# A nanobody against Cohnella flagellar protein FlgN

Target, FlgN: MSLRELQESLQLTHELYEALIDLAKQKKDCIVQNQLNELTLVMAKESRLLKKMSEAEHARTQAILAFQRALGISRGEPLTLTEVARMVTSPEDKTAIEGWIDRLLEQAAKLRELNDLNQALTRQALDFVELSLDLLTGVPEQAVYQAPSQTPAPTSRNGLYDFKA

Starting nanobody binder, numbered sequentially along the chain: QVQLVESGGGLVQAGGSLRLSCAASESILSFDSMGWFRQAPGPEREFVATINTGDGDTYYRNSVKGRFTISRDNAKNTVYLQMNNMKPEDTAVYYCAAIESLGRGFLFLLFYWGQGTQVTVSS

Co-folded model of the target and the binder:
């Protein structure tokens, strides 16, 4: 049985990672520049690529199961890519698979980094909007901190100052 | 939350050896694997080596096979990278990584990083 299907699925996965990393960079630019319409379009493309990525991961799993069945391995779980690379006897195929493993690990690390940055940037932008609305409306969300400022007091100090410490 | 602290970096002459350590703030068995990446001047981090925390299986970038050895000490929650026969192209900041999978395949990998340790190989 040929490893062609496995290598095709790894090639597709690599191409999808390249596209997802590019979209993550575009997403960052959209967030930083407050380009909400463009951000929506980038997120729609991202969603479609993530679906294709899941399909590619499934295809890879099926190719690994076919490879291990051809070798007479009856494990229920698919082999890992590093396990497959150790069992491949063709030097050219082994080098190709190891190259894909290295590259995909690097791409996965890069994509995770960009996604975490984008999540943090989105949270910062949302927090800034919430703070700006509070300042503009004059209604702070610090209800537990409500200084009774002033003055006199009837004293039922029931407002505030020291009761929640 | 997860903290990884690298140590052991420094200056070494070509052909020399250096051992890096990475201490984790929690059991390394809580991750699927641990490993090392490196970054020379430039934007890309390069994979170096990993060790599966469950079965101890190792995987190396081809350019370091036979020269570098990754190992672990579960009792100390520490992973090591022994680097022998070092070359100028090994010069980089070395980052410890812990890798956790939320699902099958590469798509759902989480990476936790140390702060990095500088390794410089002079000729």
């Amino acid at each position: 049985m040929s490893l062609r299907e496995l290598q095709e699925s790894l090639q597709l996965t690599h191409e999808l990672y390249e596209a997802l990393i590019d979209l993550a960079k575009q997403k960052k630019d959209c967030i930083v520049q407050n380009q909400l319409n463009e951000l929506t379009l980038v997120m729609a493309k991202e969603s479609r690529l993530l679906k294709k990525m899941s399909e590619a991961e499934h295809a890879r799993t099926q190719a690994i199961l076919a490879f291990q069945r051809a070798l007479g391995i009856s494990r229920g779980e698919p082999l890992t890519l590093t396990e497959v690379a150790r069992m491949v006897t063709s030097p050219e195929d082994k080098t190709a698979i190891e190259g894909w493993i290295d590259r995909l690990l690097e791409q996965a690390a890069k994509l995770r980094e960009l996604n975490d940055l984008n999540q943090a940037l989105t949270r910062q932008a949302l927090d800034f909007v919430e703070l700006s609305l509070d300042l503009l409306t004059g209604v702070p969300e610090q209800a537990v901190y409500q200084a009774p400022s002033q003055t006199p007091a009837p004293t039922s100090r029931n407002g505030l100052y020291d009761f929640k410490a | 939350q997860v903290q990884l602290v690298e140590s052991g970096g420094g200056l070494v002459q070509a052909g020399g050896s250096l051992r890096l350590s990475c201490a984790a703030s929690e059991s390394i068995l809580s991750f699927d694997s641990m490993g090392w990446f490196r970054q020379a001047p430039g934007p890309e981090r390069e994979f170096v080596a990993t060790i599966n925390t469950g079965d101890g299986d190792t995987y190396y970038r081809n350019s370091v096979k036979g020269r570098f050895t990754i190992s672990r000490d579960n009792a100390k929650n520490t992973v090591y990278l022994q680097m022998n026969n070092m070359k100028p192209e090994d010069t980089a900041v070395y980052y410890c990584a812990a890798i956790e999978s939320l699902g099958r395949g590469f798509l759902f990998l989480l990476f936790y990083w140390g702060q990095g340790t500088q390794v410089t190989v002079s000729s």

All complexes described here were modeled, so every structure and binding outcome is a prediction rather than a measurement.

## CDR3 and CDR2 against the target helices

Step 1 changed the binder's CDR3, F to S at position 106 and F to W at position 108. The pair was expected to hurt binding badly, and the variant could not be placed reliably on FlgN. Binder F106 had rested against target Y17, L81, L104 and L105, with a backbone hydrogen bond to Y17, while binder F108 had no consistent partner. A small polar serine probably covered that hydrophobic patch poorly, though the added tryptophan may also have interfered.

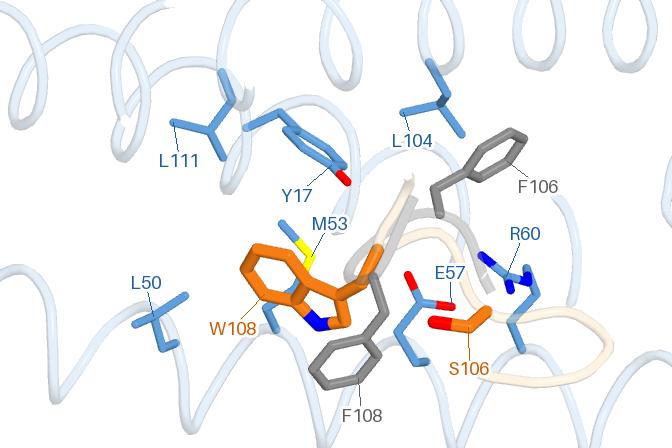
F to S at 106 and F to W at 108, overlaid on the template pose near target Y17, M53 and L104, with old side chains gray, new ones orange and target residues blue. Each close-up shows one of several predicted models, with close polar atoms joined by dashes; the text counts only contacts that most of the models share.

Step 2 combined Y to N at position 59, in CDR2, with L to Y at position 110, in CDR3. A much weaker binder was expected, with no dependable pose. Binder Y59 had lain against target T82, I101 and D102, hydrogen bonding to D102 and the E98 backbone. Asparagine offered far less reach and surface, and the other change also altered binder L110's contact with target R112.

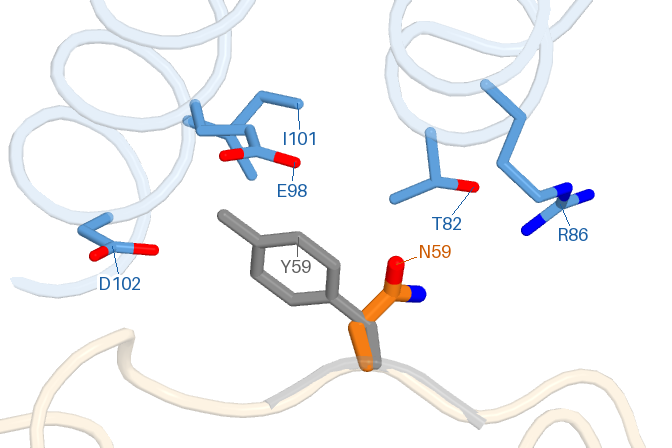
Y to N at 59, overlaid on the template pose near target T82, I101 and D102.

Step 3 made Y to V at position 59 and F to Y at position 106. These changes were expected to hurt greatly, and the binding geometry became uncertain. Valine could not supply the old tyrosine's side-chain hydrogen bonds. The new hydroxyl at binder position 106 might also have been awkward to bury among the target's leucines.

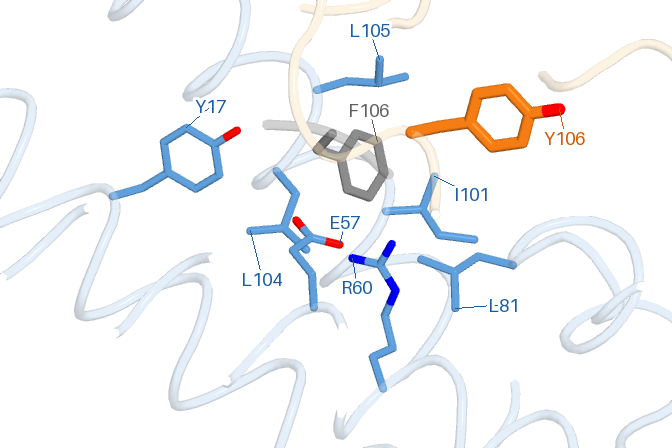
F to Y at 106, overlaid on the template pose near target Y17, L81 and L104.

In step 4, CDR3 received S to A at position 101 and L to W at position 109. The variant was expected to be a far weaker binder and had no convincing placement. Binder S101 had made no lasting contact, and binder L109 had hydrogen bonded to target R112 through its backbone. Neither side chain had a clear interface role, so the contacts did not explain the loss.

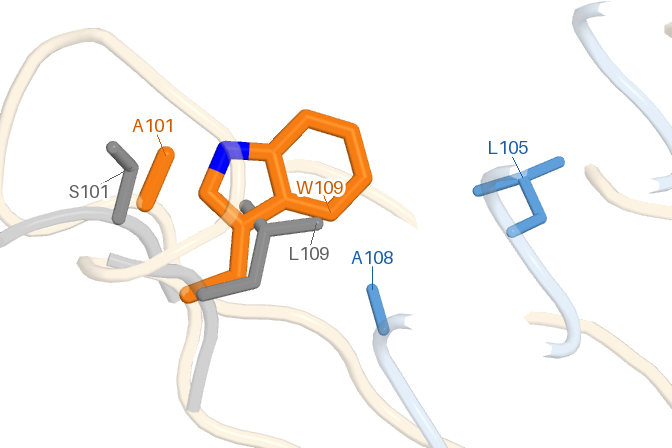
L to W at 109 and S to A at 101, with target L105 and A108.

Step 5 paired I to E at position 99 with F to I at position 106, both in CDR3. This was expected to hurt severely, leaving the pose unresolved. Binder I99 had no regular target partner, but a charge there could have unsettled the base of the loop. Isoleucine kept position 106 hydrophobic, yet lacked the flat ring that had met target Y17.

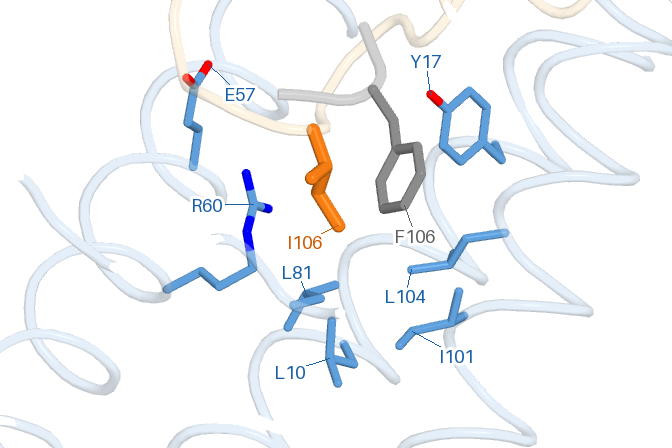
F to I at 106, with target Y17, L81 and L104.

Step 6 removed two CDR3 rings, with F to M at position 106 and F to L at position 111. The expected result was a much weaker binder, for which no trustworthy complex emerged. Binder F111 had covered target A108, A109 and R112. Small alanines leave room for a broad ring to lie against a helix, so hydrophobicity alone may have been too little at either position.

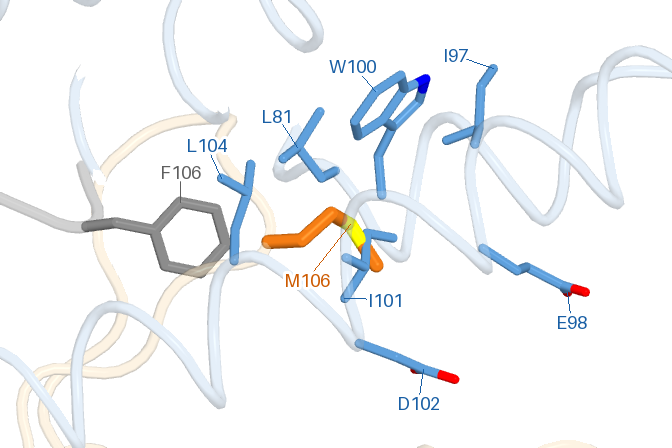
F to M at 106, overlaid on the template pose near target L81, I101 and L104.

Step 7 introduced G to L at position 105 and F to L at position 106. Together they were expected to hurt heavily, and the pose was again doubtful. Binder G105 had only grazed target E57 and R60. Glycine permits backbone turns that other residues resist, so its loss could have distorted CDR3 just as the neighboring ring was removed.

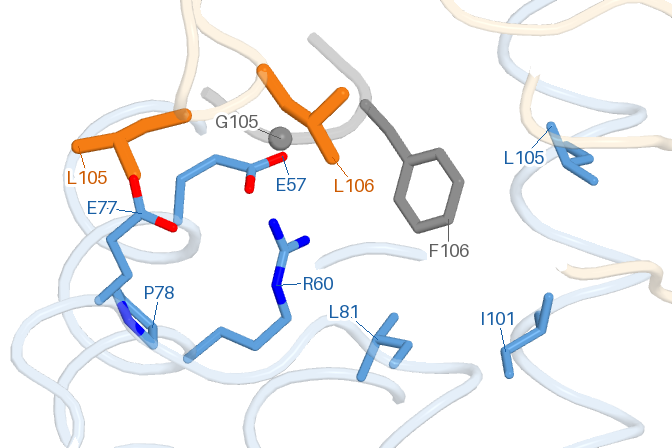
G to L at 105 and F to L at 106, overlaid on the template pose near target E57, R60 and L81.

Step 8 made Y to R at position 59 and R to H at position 104, in CDR3. The pair was expected to help, and this variant became the template. Binder R59 kept the contacts with target T82 and I101 and formed a salt bridge with D102, though the hydrogen bond to the E98 backbone disappeared. Arginine's long stem and charged tip plausibly suited this partly nonpolar, partly acidic site.

Binder R104 had brushed target E77, whereas H104 had no steady partner. Binder F37 and F111 also gained contact with target L105. The contacts pointed toward position 59, but neither change was tested alone.

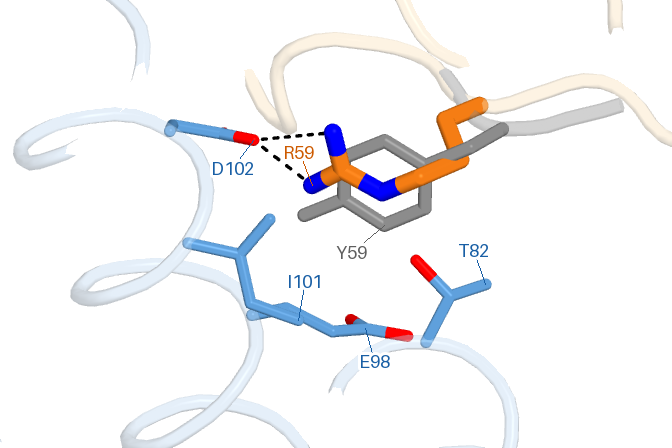
Y to R at 59, with target T82, E98, I101 and D102.

## The CDR3 loop and CDR2 positions 50 to 59

Step 9 applied R to Y at position 59 and G to S at position 105. Against the new template, it was expected to be a far weaker binder, with no reliable pose. The reversion gave up the salt bridge to target D102, but tyrosine had worked in the starting complex. Suspicion therefore fell on losing the binder's glycine, although the retained H104 complicated that comparison.

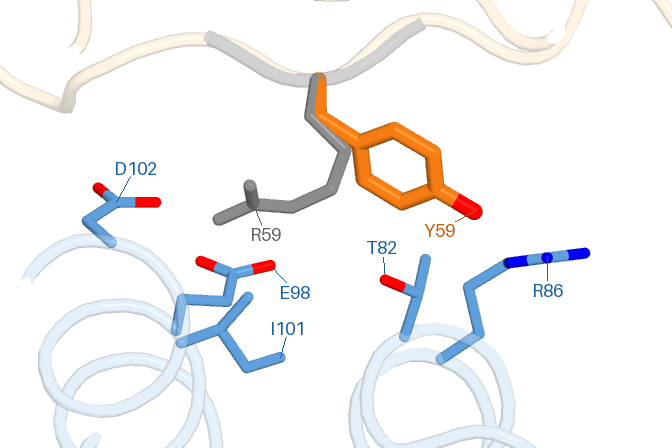
R to Y at 59, overlaid on the template pose near target T82, E98 and D102.

Step 10 changed I to G at position 99 and F to G at position 106. This was expected to hurt sharply, and the model settled on no clear arrangement. In the template, binder I99 lightly touched target L105, while binder F106 reached target Y17, L81, I101, L104, L105 and A108. The glycines removed that hydrophobic surface and probably loosened the loop.

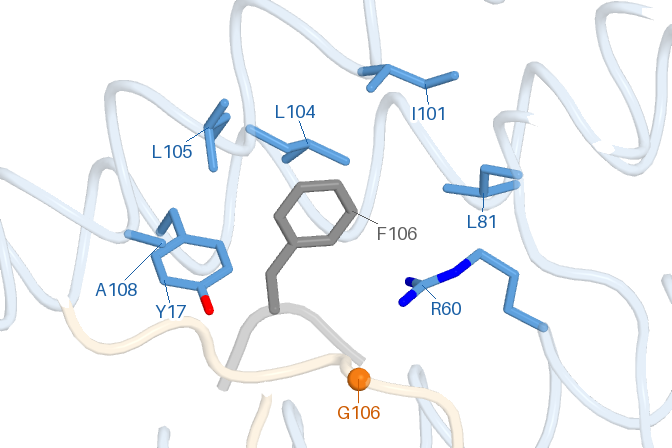
F to G at 106, overlaid on the template pose near target Y17, L81 and L104.

Step 11 brought D to Y at position 57, in CDR2, and G to R at position 105. A far weaker binder was expected, and its placement stayed uncertain. Binder D57 had formed a salt bridge with target R86, which neutral tyrosine could not reproduce. The new arginine might have paired with target E57, but it also risked repelling target R60 and straining the loop.

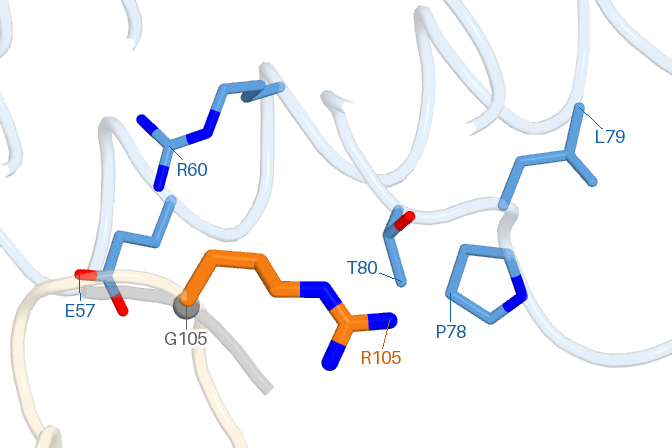
G to R at 105, with target E57, R60 and P78.

Step 12 combined T to F at position 50, in CDR2, with I to V at position 99. These were expected to hurt substantially, and no credible pose was found. Both original binder residues had made only glancing contact with target L105, which explained little. Crowding by the new ring was one possibility.

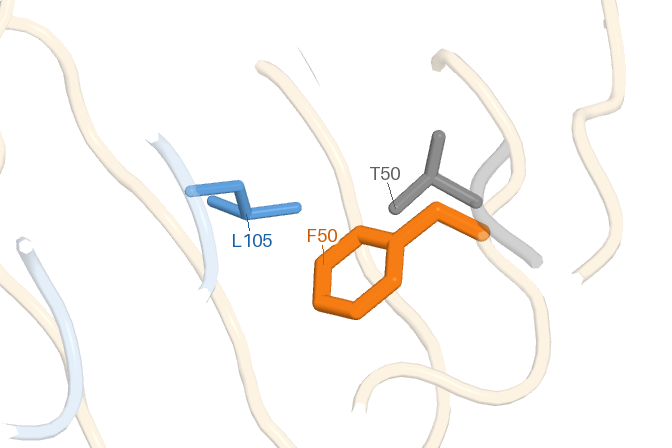
T to F at 50, with target L105.

For step 13, the changes were G to K at position 105 and F to V at position 106. The variant was expected to be a much weaker binder, without a well-defined complex. Lysine put a long, charged chain near target E57 and R60, and valine was probably too short to span the patch that binder F106 had covered.

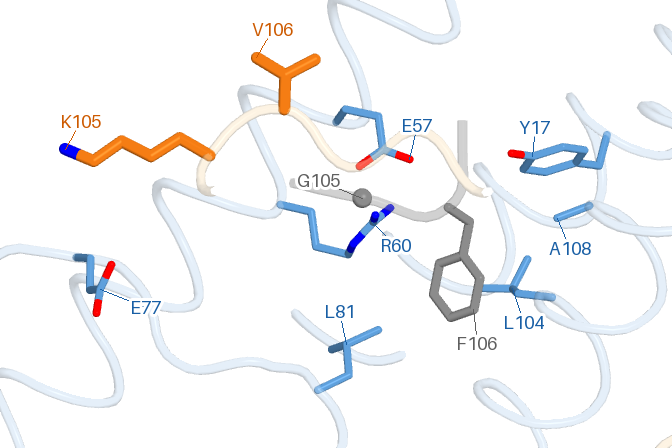
G to K at 105 and F to V at 106, overlaid on the template pose near target Y17, E57 and R60.

## The acidic patch and the target's C-terminal tail

Step 14 made R to W at position 59 and S to Q at position 101. This variant was expected to be a stronger binder and replaced the template. Binder W59 traded the salt bridge with target D102 for a hydrogen bond, kept T82 and I101, and added contact with A85 and E98. Its broad ring and NH donor apparently met both needs of the site without a positive charge.

Where binder S101 had lacked a partner, the longer Q101 reached G159 and Y161 in the target's tail. Hydrogen bonds also appeared from binder T58's backbone to target R86 and from binder N62 to target E98. Either change could have driven the gain.

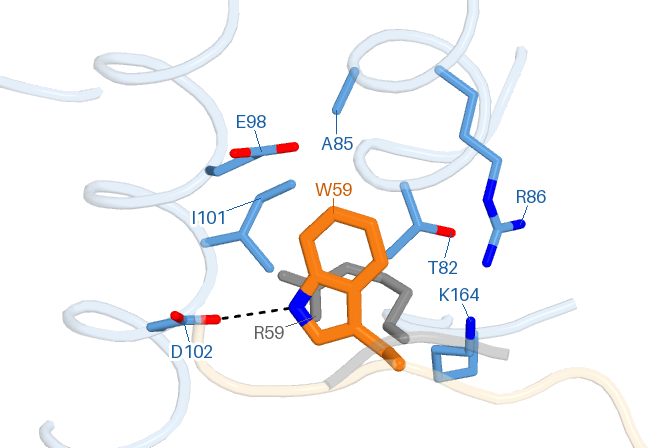
R to W at 59, with target T82, A85, E98, I101 and D102.

Step 15 paired T to G at position 58, in CDR2, with F to L at position 111. It was expected to hurt considerably, and the pose could not be trusted. Glycine could in principle keep the backbone bond to target R86, but may have made CDR2 too flexible. As in step 6, leucine offered less surface than binder F111, which now covered target L105, A108, A109 and R112.

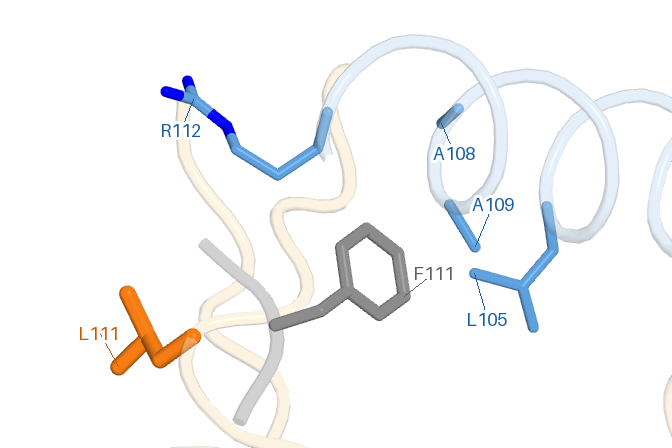
F to L at 111, overlaid on the template pose near target L105, A108, A109 and R112.

Step 16 changed W to E at position 59 and Q to M at position 101. The expectation was a far weaker binder, with no secure placement. Glutamate removed the ring and brought a negative charge toward target E98 and D102, making repulsion likely. Methionine's effect on the contacts with target G159 and Y161 could not be separated out.

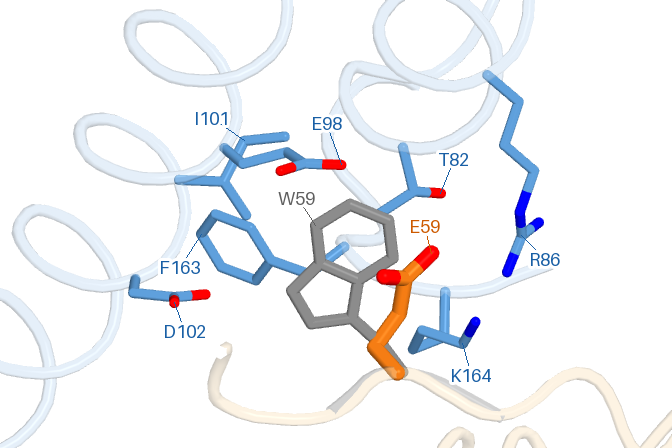
W to E at 59, overlaid on the template pose near target E98, I101 and D102.

Step 17 made G to D at position 105 and F to I at position 106. The pair was expected to hurt greatly, and the binder shifted on the target. In the template, binder F106 had nestled against target Y17, R60, L81, L104 and F163, with a backbone hydrogen bond to E57. I106 only skimmed target Y17, L104 and A108, suggesting a poorer fit. Binder D105, like the glycine, grazed target E57, now pairing like charges, and binder Q101 lost target G159.

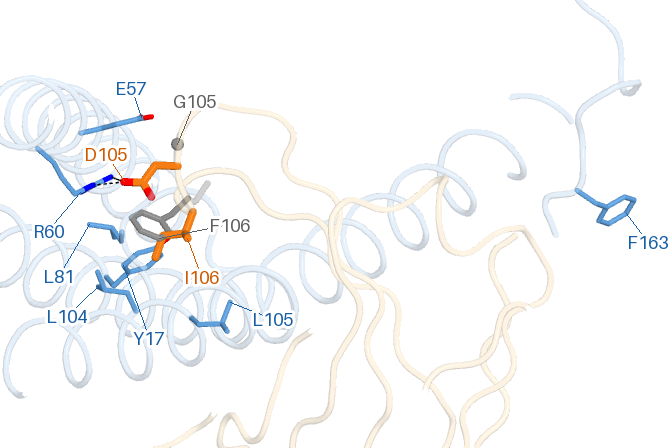
F to I at 106 and G to D at 105, with target Y17, E57, L104 and F163.

## What FlgN wants from a binder

The best design came from step 14 and carried W59, Q101 and H104. It was expected to be a much stronger binder than the starting nanobody, with moderate confidence in its modeled interface.

Final binder: QVQLVESGGGLVQAGGSLRLSCAASESILSFDSMGWFRQAPGPEREFVATINTGDGDTWYRNSVKGRFTISRDNAKNTVYLQMNNMKPEDTAVYYCAAIEQLGHGFLFLLFYWGQGTQVTVSS

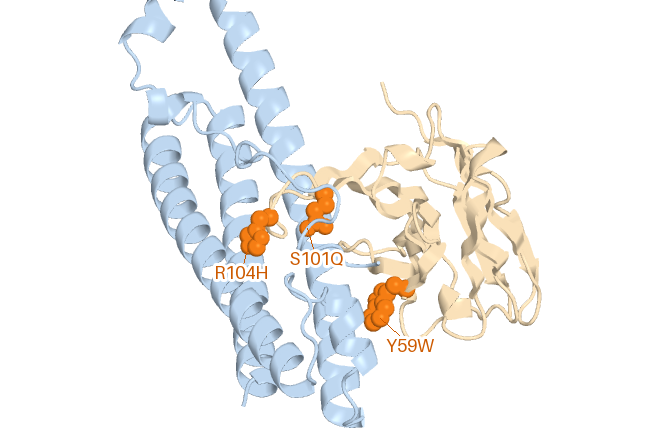
The final complex, with the target pale blue, the binder pale orange and side chains that differ from the start as orange spheres.

The predictions favored a hydrophobic CDR3 against the target's helices. Binder F106 and L107 covered the patch around target Y17, while binder F111 and framework F37 and F47 gathered around target L105. At binder position 59, they favored a large side chain able to cover target T82 and I101 and donate a hydrogen bond to D102, with tryptophan in the best design.

Complementary charges lined the site: binder D57 with target R86, binder R61 with target E106, and binder K65 with target E98. Binder Q101, N52 and F108 reached the target's tail, though such loop contacts were less certain guides.

Since changes always came in pairs, the cautions were inferences. The predictions favored keeping binder F106, F111 and the flexible G105, avoiding short or acidic side chains at position 59, and being wary of added bulk at positions 50 and 109.